# Mutating a minibinder against a glyoxalase family protein

The target was a glyoxalase family protein from Streptomyces lincolnensis.

Target sequence: MTIRRVVPNIQVASEEGVARSRDFYGLLGFEEVMSMGWVTTLASPANPTAQVSLFTEERTGSVVPDLSVEVEDVDTVYAQVVASGAEVVRELRDEEWGVRRFFVRDPNGRVVNVLTHRPR

Starting binder: RSELEEYKEKLQEAVKWAIDQYLDLAFASEDDEPSEDEIKELKEEAKENAEEAMEKILERLNQ

This is the structural model for those sequences.
Amino acid sequence: MTIRRVVPNIQVASEEGVARSRDFYGLLGFEEVMSMGWVTTLASPANPTAQVSLFTEERTGSVVPDLSVEVEDVDTVYAQVVASGAEVVRELRDEEWGVRRFFVRDPNGRVVNVLTHRPR
Amino acid sequence: RSELEEYKEKLQEAVKWAIDQYLDLAFASEDDEPSEDEIKELKEEAKENAEEAMEKILERLNQ
Repeated sequence: MTIRRVVPNIQVASEEGVARSRDFYGLLGFEEVMSMGWVTTLASPANPTAQVSLFTEERTGSVVPDLSVEVEDVDTVYAQVVASGAEVVRELRDEEWGVRRFFVRDPNGRVVNVLTHRPR
Repeated sequence: RSELEEYKEKLQEAVKWAIDQYLDLAFASEDDEPSEDEIKELKEEAKENAEEAMEKILERLNQ
């Protein structure tokens, strides 16, 4: 079973806070590779899957996961998570943009987006 | 094949992952069932944003 990437999704209260965070993560070697209003994505060009998302609180009514974990076999992971008794926040399903994912709450209350991406 | 070309290829790969991540965040709610047109529009907008960001990165590297 293989984890392909892990992306923290960091909530920031304002666009000024996003700019400060971008500058801070820039000291670590991240570059801004995309900004879509409420979401800014930082990535390492040397290690393209090493990314950090910064988001604001513009999307009410939605559960934004605290981190995203891409795994090779999401169905096996889902079965293990369910068997453990963990709180499933969003059931496993296929999404129209080509991922199969579920959301689960970890023991510390953070929401984890667990997904597989099928480039077909 | 210059080091610049290799860096650009890695940057383009990072953009692909960023767009995938954005779509996951944009449609995080079970009540969000985007149309094919909405997905295509967001992908196109994300690509334009990423091209602008990539141009800035590449410009800085040529200093």

All structures and effects described here were computed by prediction rather than measured.

## 1. I57H

With I57H, the binder's engagement with the target was predicted to be preserved. The isoleucine in binder helix 2 had rested against target E31, and histidine kept that contact while adding a hydrogen bond. Elsewhere, binder Q21 lost touch with target V7. The extra bond brought no net benefit, so the starting design remained the parent.

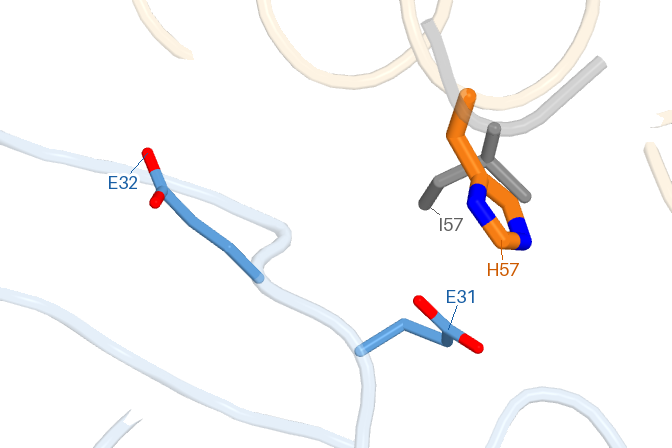
I57H beside target E31 and E32, with the old side chain in gray, the new one in orange and target residues in blue. Each close-up shows one of several predicted models, with close polar atoms joined by dashes; the discussion ignores those that don't recur across predictions.

## 2. I19V

I19V was flagged as probably neutral for predicted affinity. Both side chains only grazed target M34 from helix 1, so removing one carbon presumably gave up little. Binder K10 gained a hydrogen bond to the backbone of target A46, while binder K43 came near the like charge of target R120. The parent stayed.

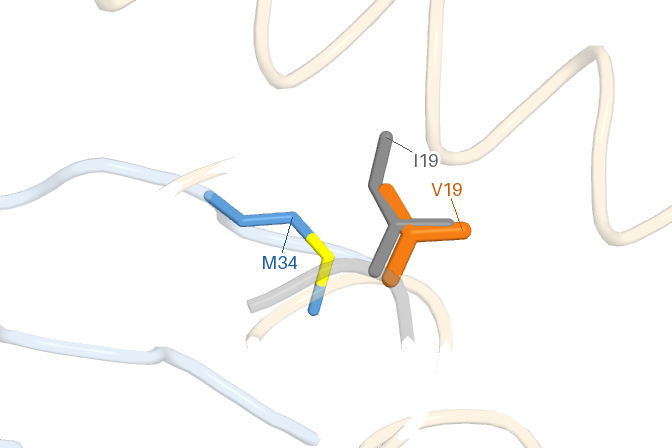
I19V near target M34.

## 3. I39A

I39A came out as a probable wash in the model. The helix 2 isoleucine had leaned on target E96 and W97, and alanine made no lasting contact. Binder D24 picked up packing against W97, which may have compensated. The mutation was not kept.

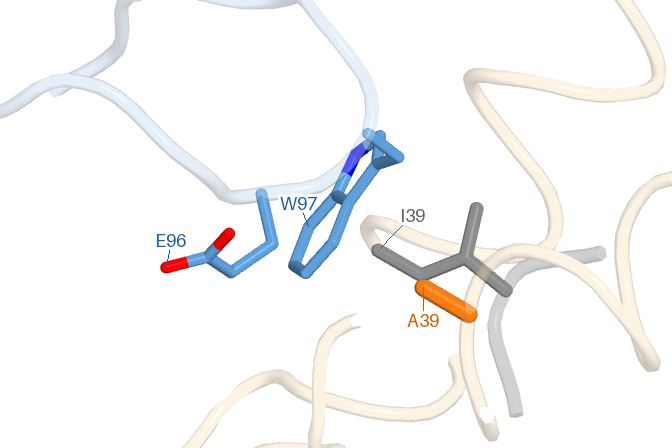
I39A with target E96 and W97.

## 4. L23F/L42E

L23F/L42E was predicted to be far worse than the parent. L23 in helix 1 had sat against target W97, and L42 in helix 2 had brushed target M36. The mutant could not be placed reliably, leaving no new contacts to read. Phenylalanine may have crowded W97, or glutamate may have disrupted the greasy packing between the binder's helices, but the pair did not separate these possibilities.

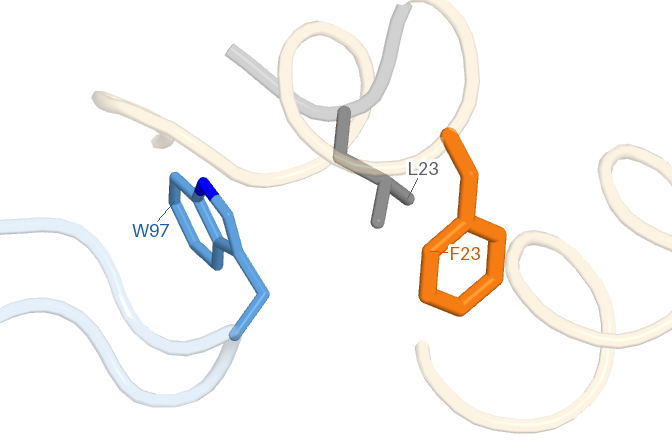
L23F laid onto the parent's pose, next to target W97.

## 5. V15A

After V15A, the modelled interface was plausibly more stable, and this mutant became the parent. Valine and alanine both made only glancing contact with target V33, and binder E30 lost its packing against target R90. Alanine suits a helix better than the beta-branched valine, which may have helped helix 1, but the contacts did not explain the gain.

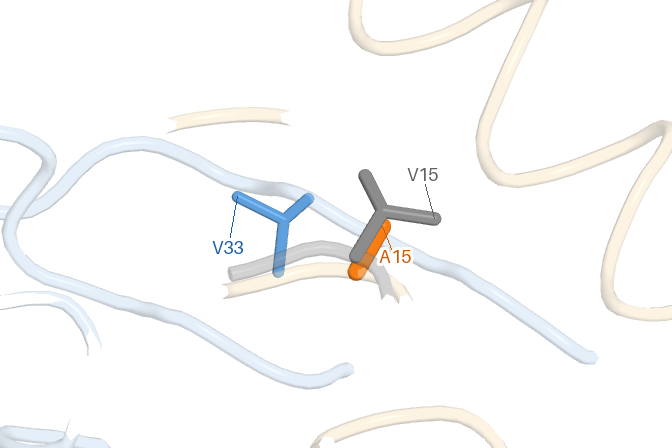
V15A near target V33.

## 6. A46I

Giving the binder A46I was predicted to impair its engagement. The helix 2 alanine had touched target M36, and isoleucine reached M34 as well. Binder N49 gained a hydrogen bond to the backbone of target S35, but binder S29 lost its backbone bond to target R90. The branched side chain may have been too bulky here, shifting the binder despite the added hydrophobic contact. It was dropped.

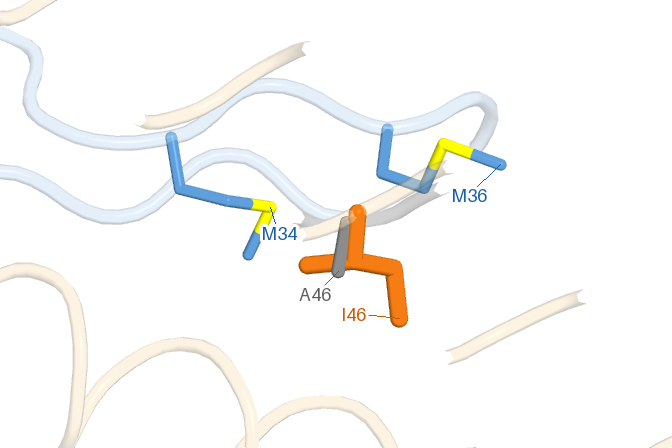
A46I against target M34 and M36.

## 7. E36A

E36A looked unlikely to change predicted affinity. The glutamate in helix 2 had been close to target E96, another negative charge, and alanine had no consistent partner. Relieving a repulsion can help, but this one was probably weak, as is common for charges screened by water. The parent was unchanged.

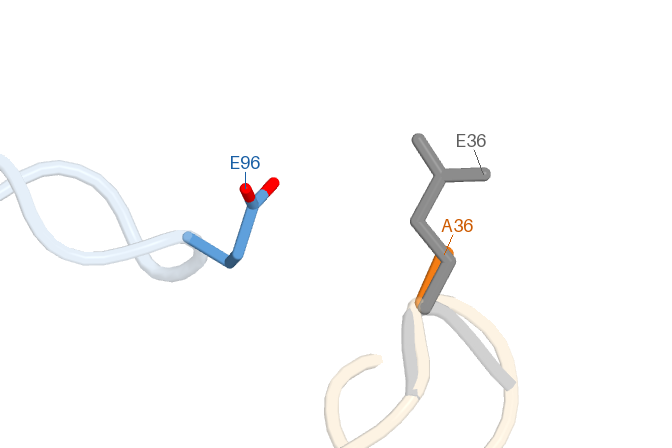
E36A near target E96.

## 8. S29G

The computed verdict on S29G was no real change. This binder loop residue hydrogen-bonded to target R90 through its backbone, which glycine could do too, so the serine side chain seemed dispensable. Binder D24 lost its salt bridge to target R101 without an evident net cost. Serine stayed.

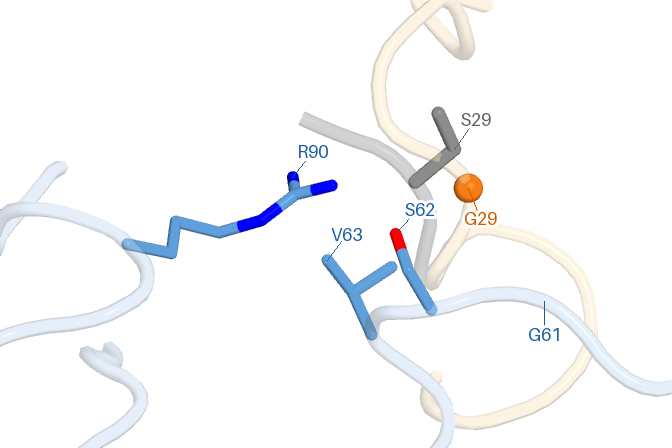
S29G with target G61, S62, V63 and R90.

## 9. A28Y

A28Y was predicted to be equivalent to the parent. The loop alanine had touched target F103 and made a backbone hydrogen bond to R90. Tyrosine kept both and spread across target R59, S62, V63 and V64. Binder S29 gained a hydrogen bond to target S62, while binder L25 lost contact with target P65. There was apparently room for a ring but no reward for it, and it was not adopted.

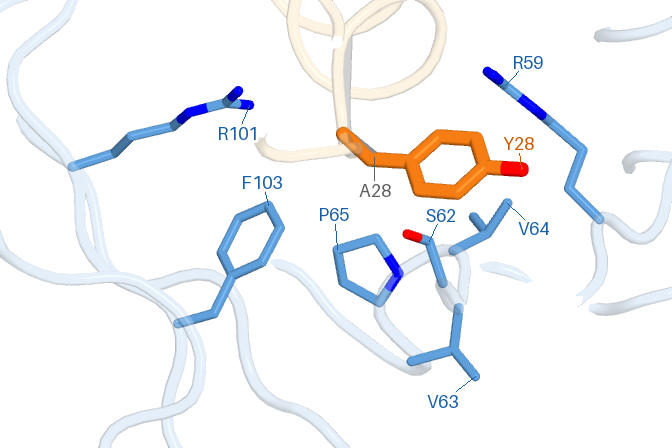
A28Y among target R59, S62, V63, V64 and F103.

## 10. Y22F/K43L

The modelled interface after Y22F/K43L was plausibly less stable. Phenylalanine in helix 1 kept the tyrosine's contacts with target M34, M36, W38 and V39, while leucine in helix 2 gave up the lysine's faint contact with target W97. Binder D20 and L25 gained packing, and binder K10 lost target P45. These shifts did not clearly explain the loss, and neither mutation could be blamed alone. Both were discarded.

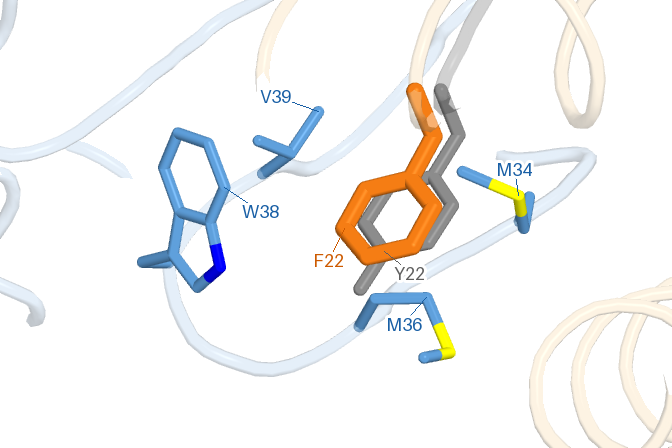
Y22F with target M34, M36, W38 and V39.

## 11. D24W

With D24W, the binder was expected to engage the target less well. The helix 1 aspartate had hydrogen-bonded to target W97 and N113 and formed a salt bridge with R101. Tryptophan retained only a backbone bond to R101. A small carboxylate seemed well matched to these hydrogen bond donors, which a bulky indole could not satisfy in the same way. Aspartate stayed.

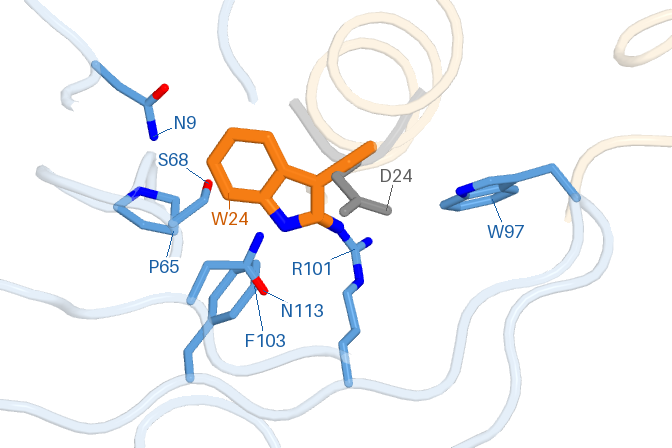
D24W with surrounding target residues, including W97, R101 and N113.

## 12. K10N

K10N was flagged as a possible gain in predicted affinity and became the new parent. Lysine in helix 1 had lain against target P45 and P48. Asparagine kept both contacts and hydrogen-bonded to the P45 backbone, so its short amide plausibly anchored this target loop better.

Nearby, binder E13 formed a salt bridge with target R5, and binder Y7 and W17 reached target A46 and V7, respectively. Some packing was lost at binder W17 and N49, so the benefit may have reflected a broader reseating.

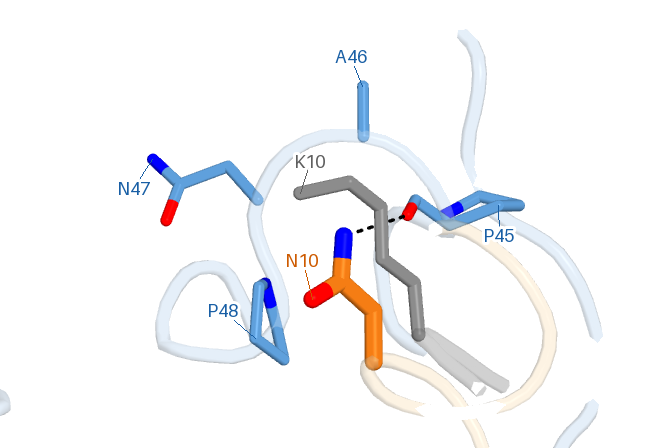
K10N beside the target loop from P45 to P48.

## 13. Y22W/P34W

Y22W/P34W was modelled as a severe impairment. Binder Y22 had nestled against target M36, W38 and V39, while binder P34, in the loop, had only skimmed target E96 and W97. No trustworthy bound arrangement emerged for the mutant. Tryptophan may have overfilled the site at position 22, or losing proline may have loosened the binder's loop. The parent stayed.

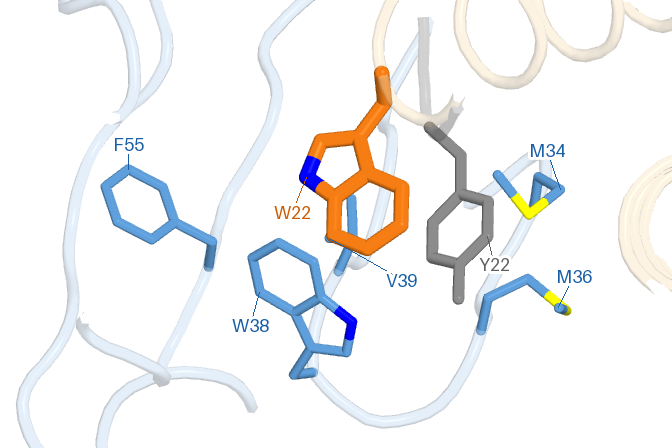
Y22W laid onto the parent's pose, with target M34, M36, W38, V39 and F55.

## 14. D20M/E33K

Against the parent, D20M/E33K was predicted to be worse. D20 in helix 1 had touched target V99 and H117 and hydrogen-bonded to the histidine. Methionine contacted target W97, G98 and H117 without that bond. In the binder's loop, E33K reversed a charge and removed a salt bridge to target R93. Either lost polar interaction could have been responsible, and neither mutation was kept.

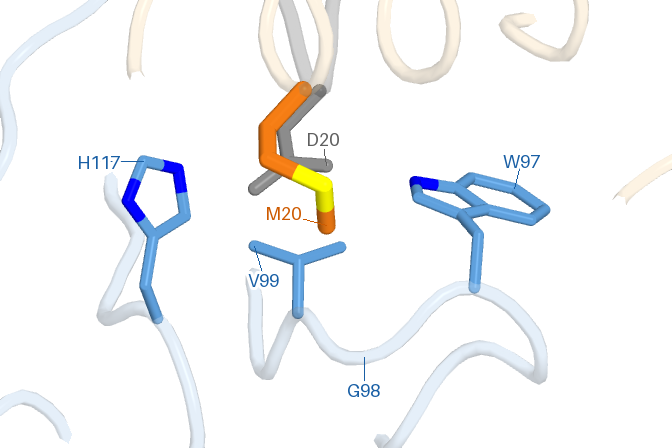
D20M with target W97, G98, V99 and H117.

## 15. N10W/S29Q

After N10W/S29Q, the predicted interface was far less stable. Tryptophan covered target P45, A46 and P48 but lost the asparagine's bond to the P45 backbone, and binder Y7 and L11 lost contacts with the same target loop. Glutamine kept the backbone bond to target R90, touched G61 and S62, and added a hydrogen bond to the T60 backbone. Disruption around P45 was a reasonable suspect, though neither mutation was tried alone. The mutant was set aside.

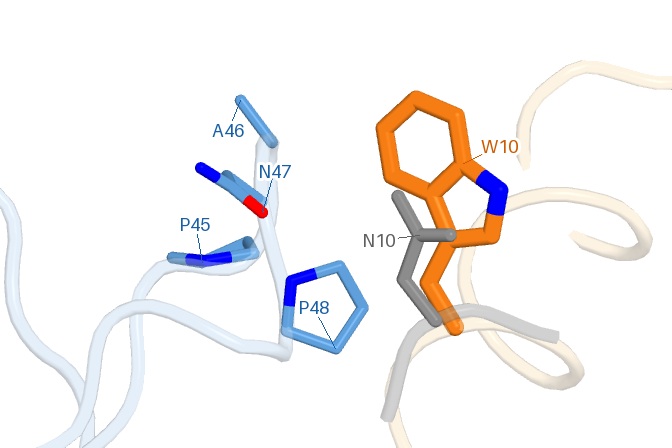
N10W beside target P45, A46, N47 and P48.

## 16. R60K

Swapping in R60K was predicted to preserve engagement. Both side chains formed a salt bridge from the end of helix 2 to target E31, suggesting that either positive group would serve. Arginine was retained.

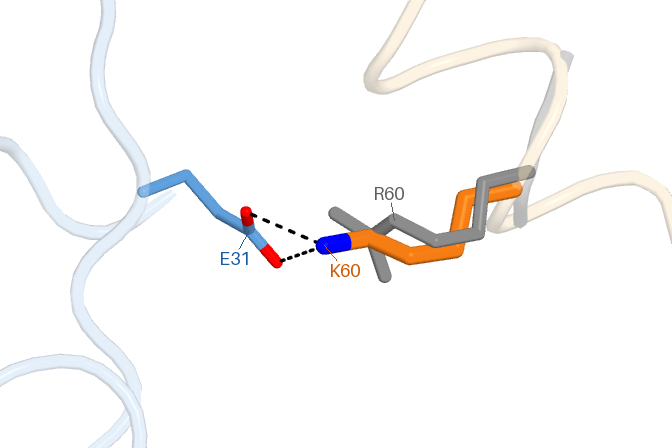
R60K with target E31.

## 17. A26K/I57V

A26K/I57V registered as a possible gain in computed affinity, and both mutations entered the parent. At the end of helix 1, alanine had made a backbone hydrogen bond to target R59, whereas lysine only grazed target W38. Valine kept the isoleucine's contact with target E31, and binder A14 newly touched target V33. The contacts offered no clear explanation, and the credit could not be divided between the mutations.

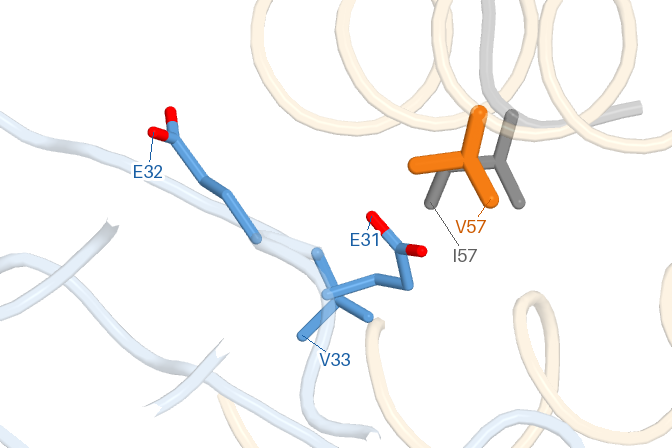
I57V near target E31, E32 and V33.

## 18. R60K

R60K, now on the updated parent, was a probable wash in the model. Lysine again took over the arginine's salt bridge to target E31, so shortening neighbouring binder residue 57 had apparently created no preference. The parent stood.

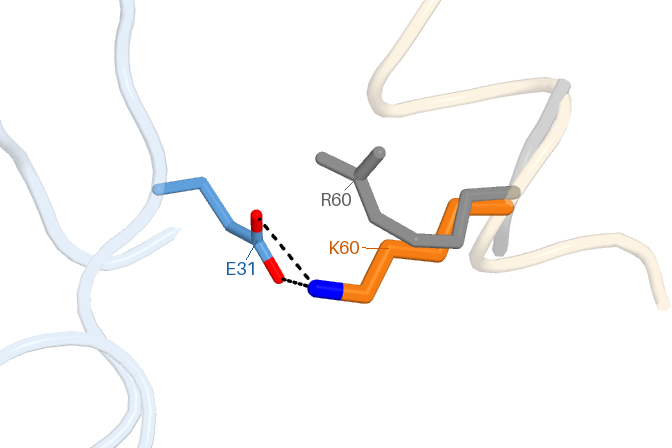
R60K in the updated parent, with target E31.

## 19. A15Q

A15Q was predicted to match the parent. Where alanine had hardly reached target V33, glutamine lay against it and hydrogen-bonded to its backbone. Binder L11 and A14 gained contacts, but binder N10 lost packing with target P45, and A14 with target V33 and P48. These changes may have cancelled out. The result also argued against small size alone explaining the earlier benefit of alanine. Glutamine was not adopted.

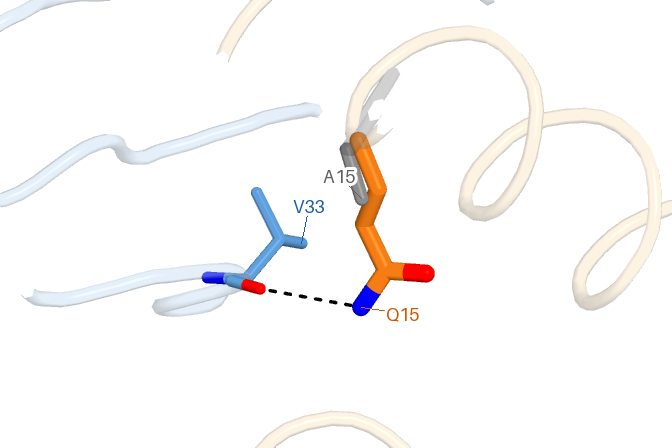
A15Q against target V33.

## The best design and what the predictions favor

The best design carried K10N/V15A/A26K/I57V. It was predicted to be far better than the start, with a confidently modelled interface.

Final binder: RSELEEYKENLQEAAKWAIDQYLDLKFASEDDEPSEDEIKELKEEAKENAEEAMEKVLERLNQ

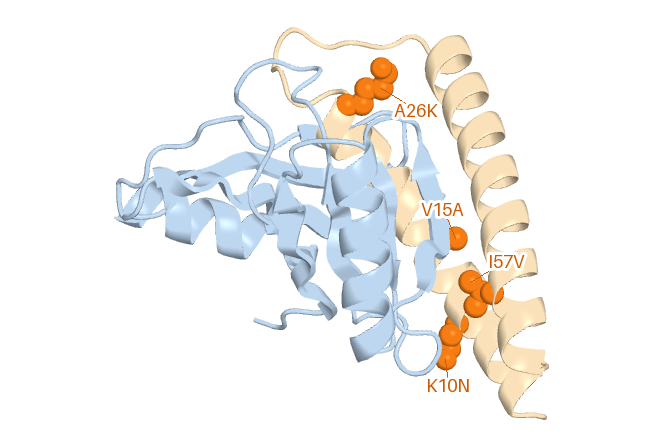
The final complex, with the target in pale blue, the binder in pale orange and the side chains changed from the start as orange spheres.

Binder helix 1 carried most of the modelled interface. The predictions favored asparagine at position 10, bonding to the backbone of target P45, and aspartate at 24, meeting target W97, R101 and N113. Alanine or glutamine suited position 15 better than valine, and alanine suited position 46 better than isoleucine.

The case for keeping binder Y22 against the target's hydrophobic M34, M36, W38 and V39, L23 against W97, and D20 bonded to H117 was less direct, since each was changed only in a double mutant. The benefit of K26 and V57 was likewise seen only as a pair. Binder W17, over target R5, V7, E70 and H117, and Q21, bonded to target N9 and S68, looked central but were never varied.

Binder positions 19, 28, 29, 36 and 39 tolerated the single substitutions tried, and position 60 accepted either arginine or lysine opposite target E31. The predictions argued against adding bulk at 24 or 46 and, more tentatively, at 10, 22 or 23. Extra contacts alone were a poor guide, and the predictions favored preserving snug packing and well-matched polar partners over simply covering more of the target.